Our target was a T9SS type A sorting domain-containing protein from Flavobacterium psychrophilum.

Here is its sequence: TISGGLLSNHSFAIESALKIYPNPVSEILNIALQEGLQLEKVNFYNTLGQLIKTTNHSEINVSSFAKGNYFVEVMTNQGKATKTIIIQ

We began with this 72-residue minibinder: DELERLIEKVKRLAKELIPKASPKDKEYIIRMYNLIVAQQASISPSEEKNFKATIKLVLKRFDKIKEKIENQ

The two are predicted to dock like this:
């Protein structure tokens, strides 16, 4: 297959493929994906390892989340990426 | 580099603690290890400060697990 012979790591450059903002965030977190990527799932984990929320929306109301640090795991049709955010 | 040292400590403690930890603590360690390594692959300079702070919080939890194991 050609997927292994193409520059697949080029098409999945995290810095150009995914933006999560604002950080810190108080109300609405936005997830922006480069064209060609489809958002499949977003998981929010706190630092205790608890799954706080799962969504498939790119605009997420986090105003009800406890303040603190979170891992945001973003799953797309071409792979996943993880970022940390501060909810304040 | 502080970030490299923090990530290496996560890896070292995970390897030490996983064989000894309770099933629930083992699950936590594995989850945090995977999330930290995944973000390391995608970290930008502007995100480094928050990532380090988050790792430090995780490491405090790892230290508590280690204390629990040592006190059994």
């Amino acid at each position: 297959t050609i997927s292994g012979g193409l520059l697949s790591n080029h098409s999945f450059a995290i810095e150009s493929a995914l933006k999560i903002y604002p950080n810190p965030v108080s109300e609405i977190l936005n997830i922006a994906l480069q064209e060609g990527l489809q958002l499949e799932k977003v998981n929010f984990y706190n630092t205790l390892g608890q799954l706080i929320k799962t969504t498939n929306h790119s605009e997420i109301n986090v105003s009800s989340f406890a303040k603190g640090n979170y891992f945001v795991e973003v799953m797309t049709n071409q792979g996943k990426a993880t970022k940390t955010i501060i909810i304040q | 580099d502080e970030l490299e040292r923090l990530i290496e400590k996560v890896k070292r403690l995970a390897k030490e603690l996983i064989p000894k930890a309770s099933p629930k603590d083992k699950e936590y360690i594995i989850r945090m290890y995977n999330l930290i390594v995944a973000q390391q692959a995608s970290i930008s300079p502007s995100e480094e400060k928050n990532f380090k702070a988050t790792i430090k919080l995780v490491l405090k939890r790892f230290d508590k697990i280690k204390e629990k194991i040592e006190n059994q």

The site spanned target strands carrying Y45, N69, F71 and T82 through I86, along with a loop containing T47, L48 and G49. The binder met it mainly through its second and third helices. Every structure and binding outcome you will meet here came from computation, not experiment. A script made each candidate by placing substitutions in the current lead, the best design up to that point.

## Candidate 1

For L to D at position 57, the predicted call was worse. In helix 3, leucine had rested against target T47 and N69. Aspartate still touched T47 and hydrogen-bonded to N69, while binder N50 and T54 lost their bonds to N69. That exchange alone did not settle the cause.

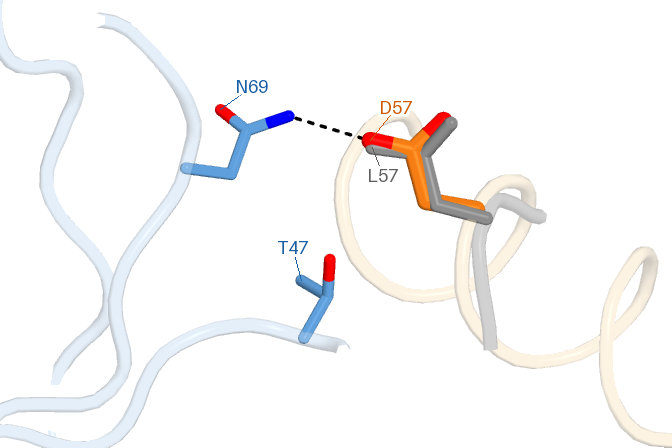
L to D at position 57 beside target T47 and N69, with the old side chain gray, the new one orange and target residues blue. Here and below, any dashes link polar atoms that lie close in one sampled model; the text follows the consensus of the predictions, so the two can differ.

## Candidate 2

Next came Y to S at position 28 and L to R at position 35; predicted binding deteriorated sharply. The tyrosine had held the target loop, and the leucine had covered target Y45, F71 and E73. No reliable pose emerged, so we could only suspect that helix 2 needed that packing.

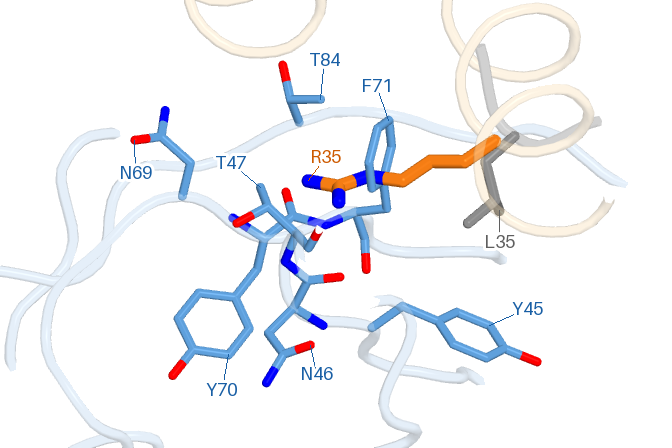
L to R at position 35, laid onto the earlier pose near target Y45 and F71.

## Candidate 3

Here we evaluated A to K at position 41 with L to E at position 57, and got a tighter predicted binder. Position 41 made no lasting contact either way. Glutamate hydrogen-bonded to target T47 and N69, perhaps helped by a longer reach than aspartate's. Binder N50 and T54 again lost their bonds to N69, so that loss did not rule out improvement. Both substitutions entered the current lead.

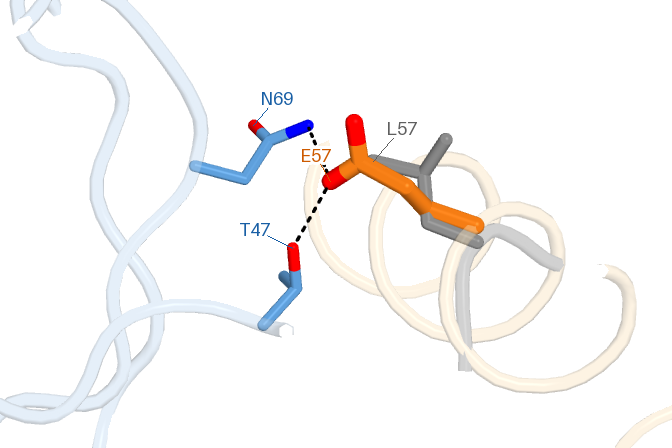
L to E at position 57, with target T47 and N69.

## Candidate 4

With Y to N at position 28, modelled binding strength seemed lower than for the current lead. Asparagine still lay against target L48 and G49 but lost tyrosine's hydrogen bond to the T47 backbone, plausibly because it was too short. Binder N50 also lost its hydrogen bonding to target T84.

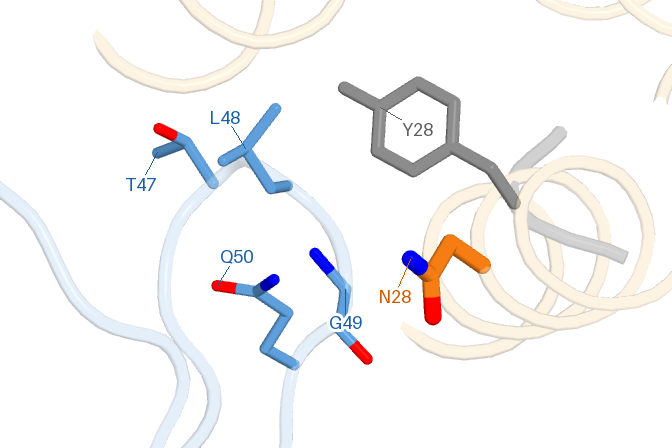
Y to N at position 28, with target T47, L48 and G49.

## Candidate 5

Relative to the current lead, L to Y at position 35, E to D at position 47, F to T at position 51 and V to H at position 58 made the predicted interaction much weaker. Binder L35 and V58 had touched target F71, E47 had paired with target K83, and F51 had grazed target T84. Crowding around F71 was possible, but the candidate could not be placed with confidence.

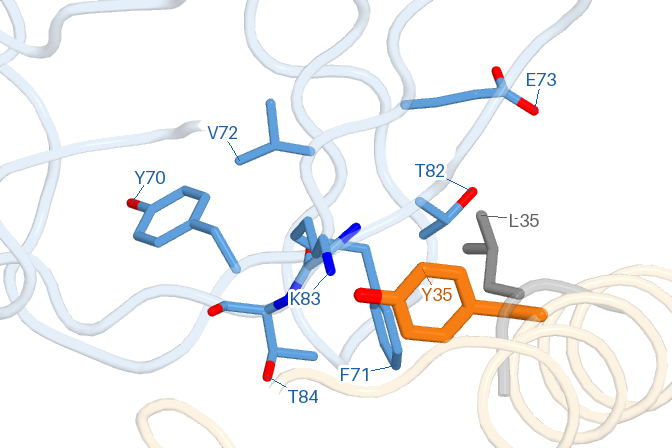
L to Y at position 35, laid onto the earlier pose near target F71, E73 and T82.

## Candidate 6

E to N at position 57 with R to L at position 61 seemed to diminish predicted affinity greatly. Glutamate had bonded to target T47 and N69, and arginine had leaned on target L48. Without a dependable pose, the cause stayed open.

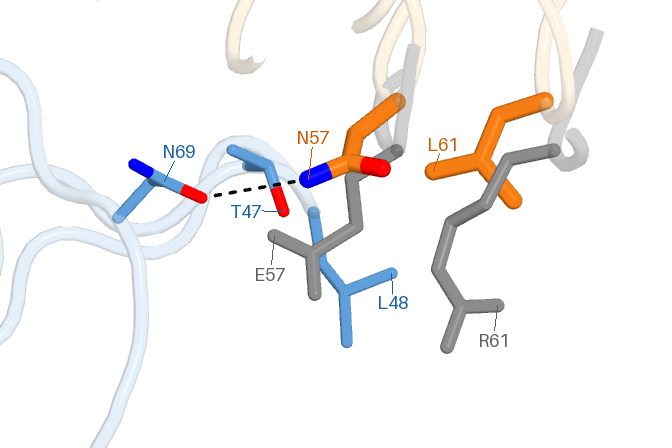
E to N at position 57 and R to L at position 61, with target T47, L48 and N69.

## Candidate 7

For Q to S at position 39, the predicted call was far better. In helix 2, glutamine had lain across target T82, K83 and T84, hydrogen-bonding to T84. Serine kept only the packing against T82, while binder F51 settled onto T84. Why would surrendering hydrogen bonds help? Perhaps a small side chain let the helices seat more comfortably. This became the current lead.

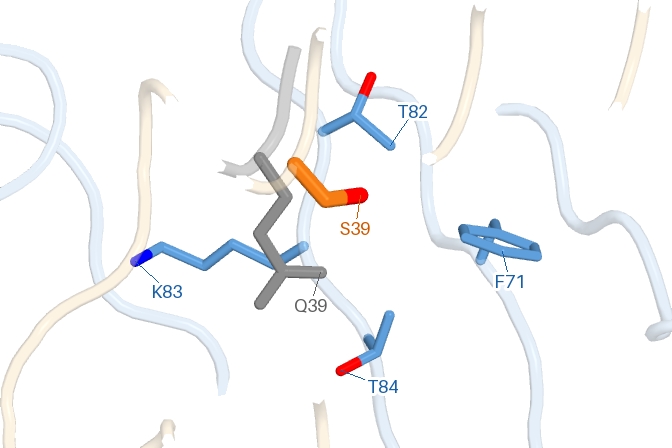
Q to S at position 39, with target T82, K83 and T84.

## Candidate 8

Next was E to V at position 47; computed binding deteriorated. Glutamate had formed a salt bridge from helix 3 to target K83, whereas the short, uncharged valine found no steady partner. Binder S42 also lost its backbone hydrogen bond to K83, suggesting that engaging this lysine mattered.

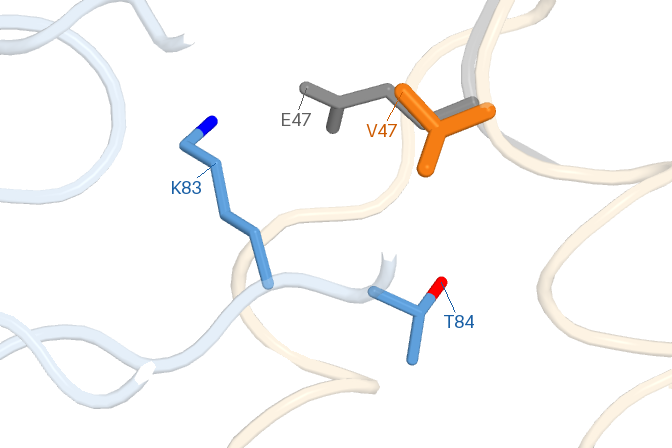
E to V at position 47, with target K83 and T84.

## Candidate 9

Under evaluation were A to S at position 38, S to E at position 42, A to Y at position 53 and V to N at position 58, and they gave a far looser predicted binder. Binder S38 bonded to target T82, and binder Y53 made no stable contact. In the binder's loop, E42 paired with target K83 but approached the like-charged E15, while binder N58 gave up valine's contact with target F71. Either repulsion or lost packing could have hurt.

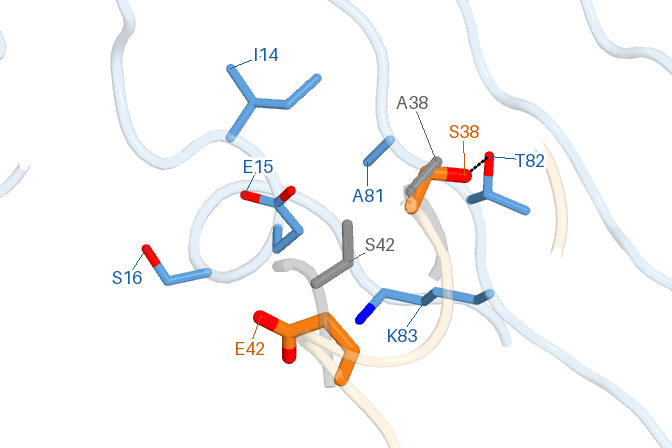
S to E at position 42 and A to S at position 38, with target E15, T82 and K83.

## Candidate 10

With T to H at position 54, predicted binding strength seemed far lower. Threonine had sat against target N69, F71 and T84. Histidine added bonds to the backbone of target Y70 and I85, but binder M32 left F71 and binder N50 stopped bonding to T84. The larger ring probably disturbed the surrounding fit.

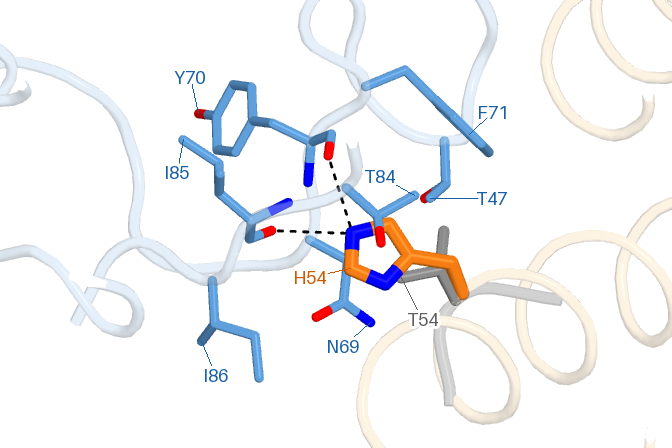
T to H at position 54, with target N69, Y70, F71, T84 and I85.

## Candidate 11

Relative to the current lead, S to L at position 44 made the modelled interaction neither noticeably stronger nor weaker. This loop position went from no regular contact to merely brushing target K83, so little seemed at stake. Serine stayed.

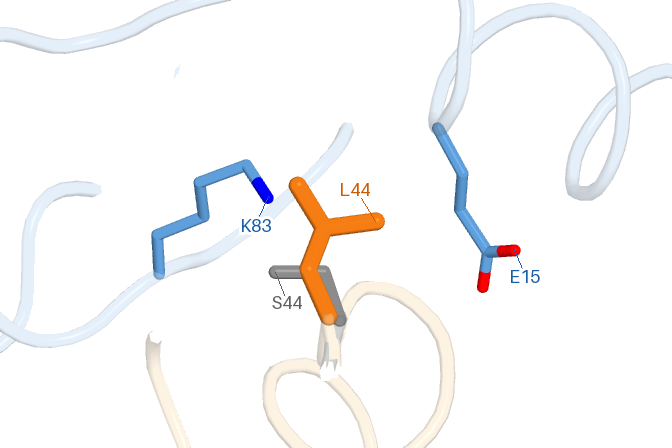
S to L at position 44, with target E15 and K83.

## Candidate 12

M to A at position 32 with F to L at position 51 seemed to diminish expected affinity severely. Methionine had spanned target T47, G49 and F71, and alanine held none of them. Position 51 traded packing against target T84 for a backbone hydrogen bond. A gap at position 32 was a plausible cause, though neither substitution was tested alone.

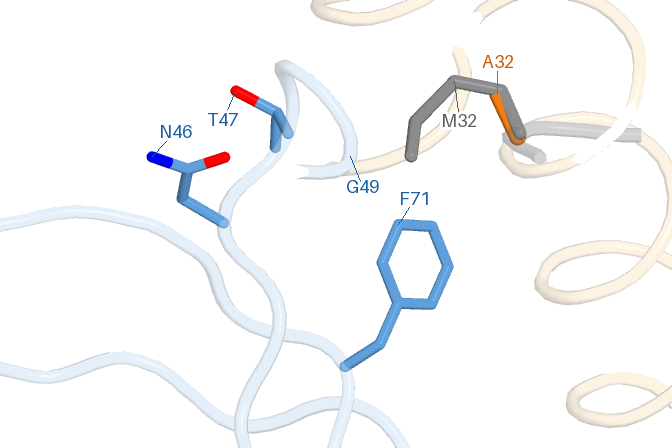
M to A at position 32, with target T47, G49 and F71.

## Candidate 13

For N to T at position 50, F to L at position 51, E to D at position 57 and R to N at position 61, the predicted call was better. Position 50 switched its hydrogen bonding from target T84 to N23, while the backbone of binder L51 bonded to T84. Binder D57 lost glutamate's bonds to target T47 and N69, but binder N61 left target L48 to bond to the T47 backbone, and binder T54 bonded to N69 again. These helix 3 substitutions may have compensated for one another, and they entered the current lead together.

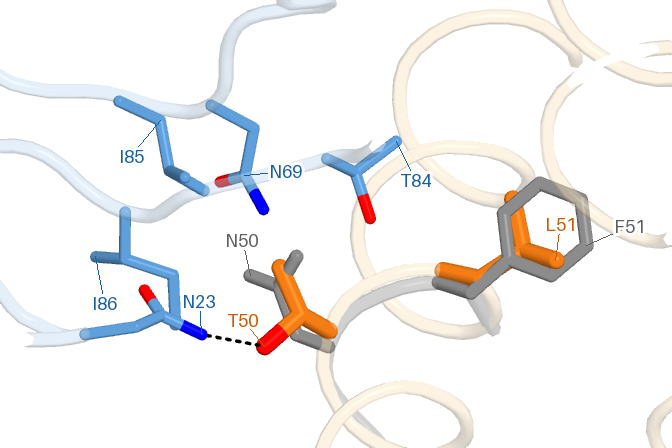
N to T at position 50 and F to L at position 51, with target N23, T84, I85 and I86.

## Candidate 14

Then came I to T at position 36 and I to V at position 43; predicted binding persisted essentially unchanged. Threonine only skimmed target F71, where isoleucine had packed, and valine just reached target E15. New contacts from binder S42 to target T82 and K83 may have offset the loss. Neither substitution was kept.

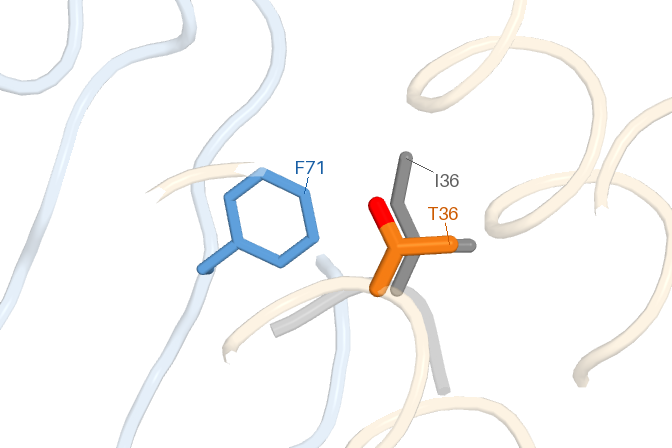
I to T at position 36, with target F71.

## Candidate 15

We evaluated Y to N at position 28, S to Q at position 39, Q to A at position 40 and K to R at position 56, and got a looser predicted binder. Positions 40 and 56 had no steady partners before or after. Asparagine bonded to the backbone of target L48 instead of T47, and glutamine restored its bonds to target T84. The decline agreed with the earlier single substitutions at positions 28 and 39.

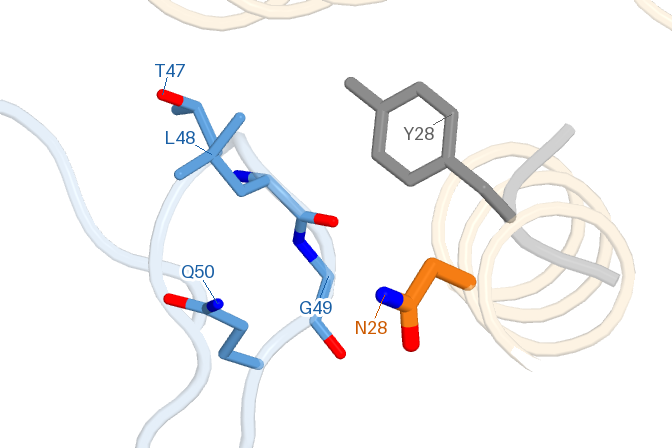
Y to N at position 28, with target T47, L48 and G49.

## Candidate 16

With I to V at position 36 and S to L at position 39, computed binding strength seemed far lower. Valine kept the contact with target F71. Leucine pressed against target F71 and T82 through T84, which serine had only grazed, and binder L51 lost its backbone bond to T84. Bulk at position 39 again looked like the problem.

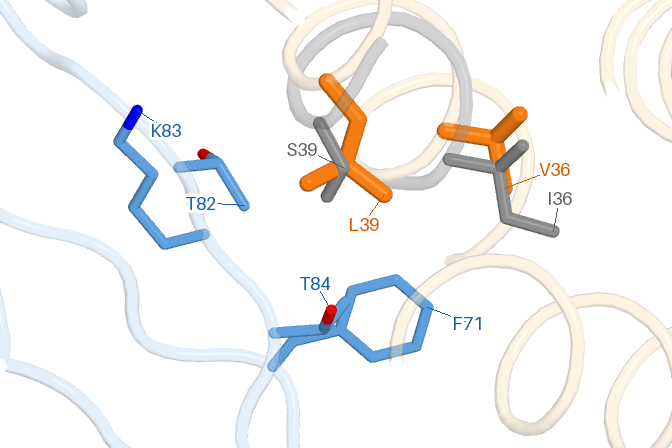
S to L at position 39 and I to V at position 36, with target F71, T82, K83 and T84.

## What the target wanted

The best design overall was candidate 13, predicted to bind far better than the start, with a confidently modelled interface. It carried the new residues S39, K41, T50, L51, D57 and N61.

Here is its sequence: DELERLIEKVKRLAKELIPKASPKDKEYIIRMYNLIVASQKSISPSEEKTLKATIKDVLKNFDKIKEKIENQ

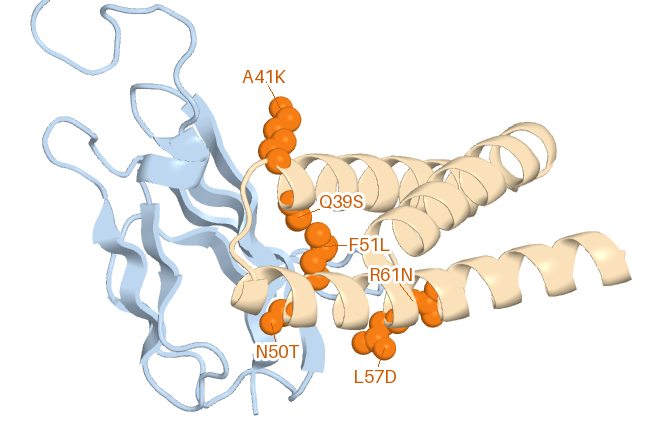
The whole final complex, with the target pale blue, the binder pale orange and side chains that differ from the start as orange spheres.

So what did the predictions favor? At the center, they favored nonpolar side chains around target F71, supplied by binder M32, L35 and V58, with position 36 appearing more tolerant. At the edges, they preferred tyrosine at position 28 against the target loop and glutamate at position 47 opposite target K83. Along helix 3, they favored T50, L51, D57 and N61 as a set, although aspartate alone had fared worse than leucine at position 57.

They also favored leaving room, with serine at position 39 and threonine at position 54. The things to avoid were bulk at those positions, loss of the salt bridge and, less certainly, thinner nonpolar packing or a negative charge near target E15. Against these strands, a small side chain that fitted could give better predicted binding than a larger one that touched more.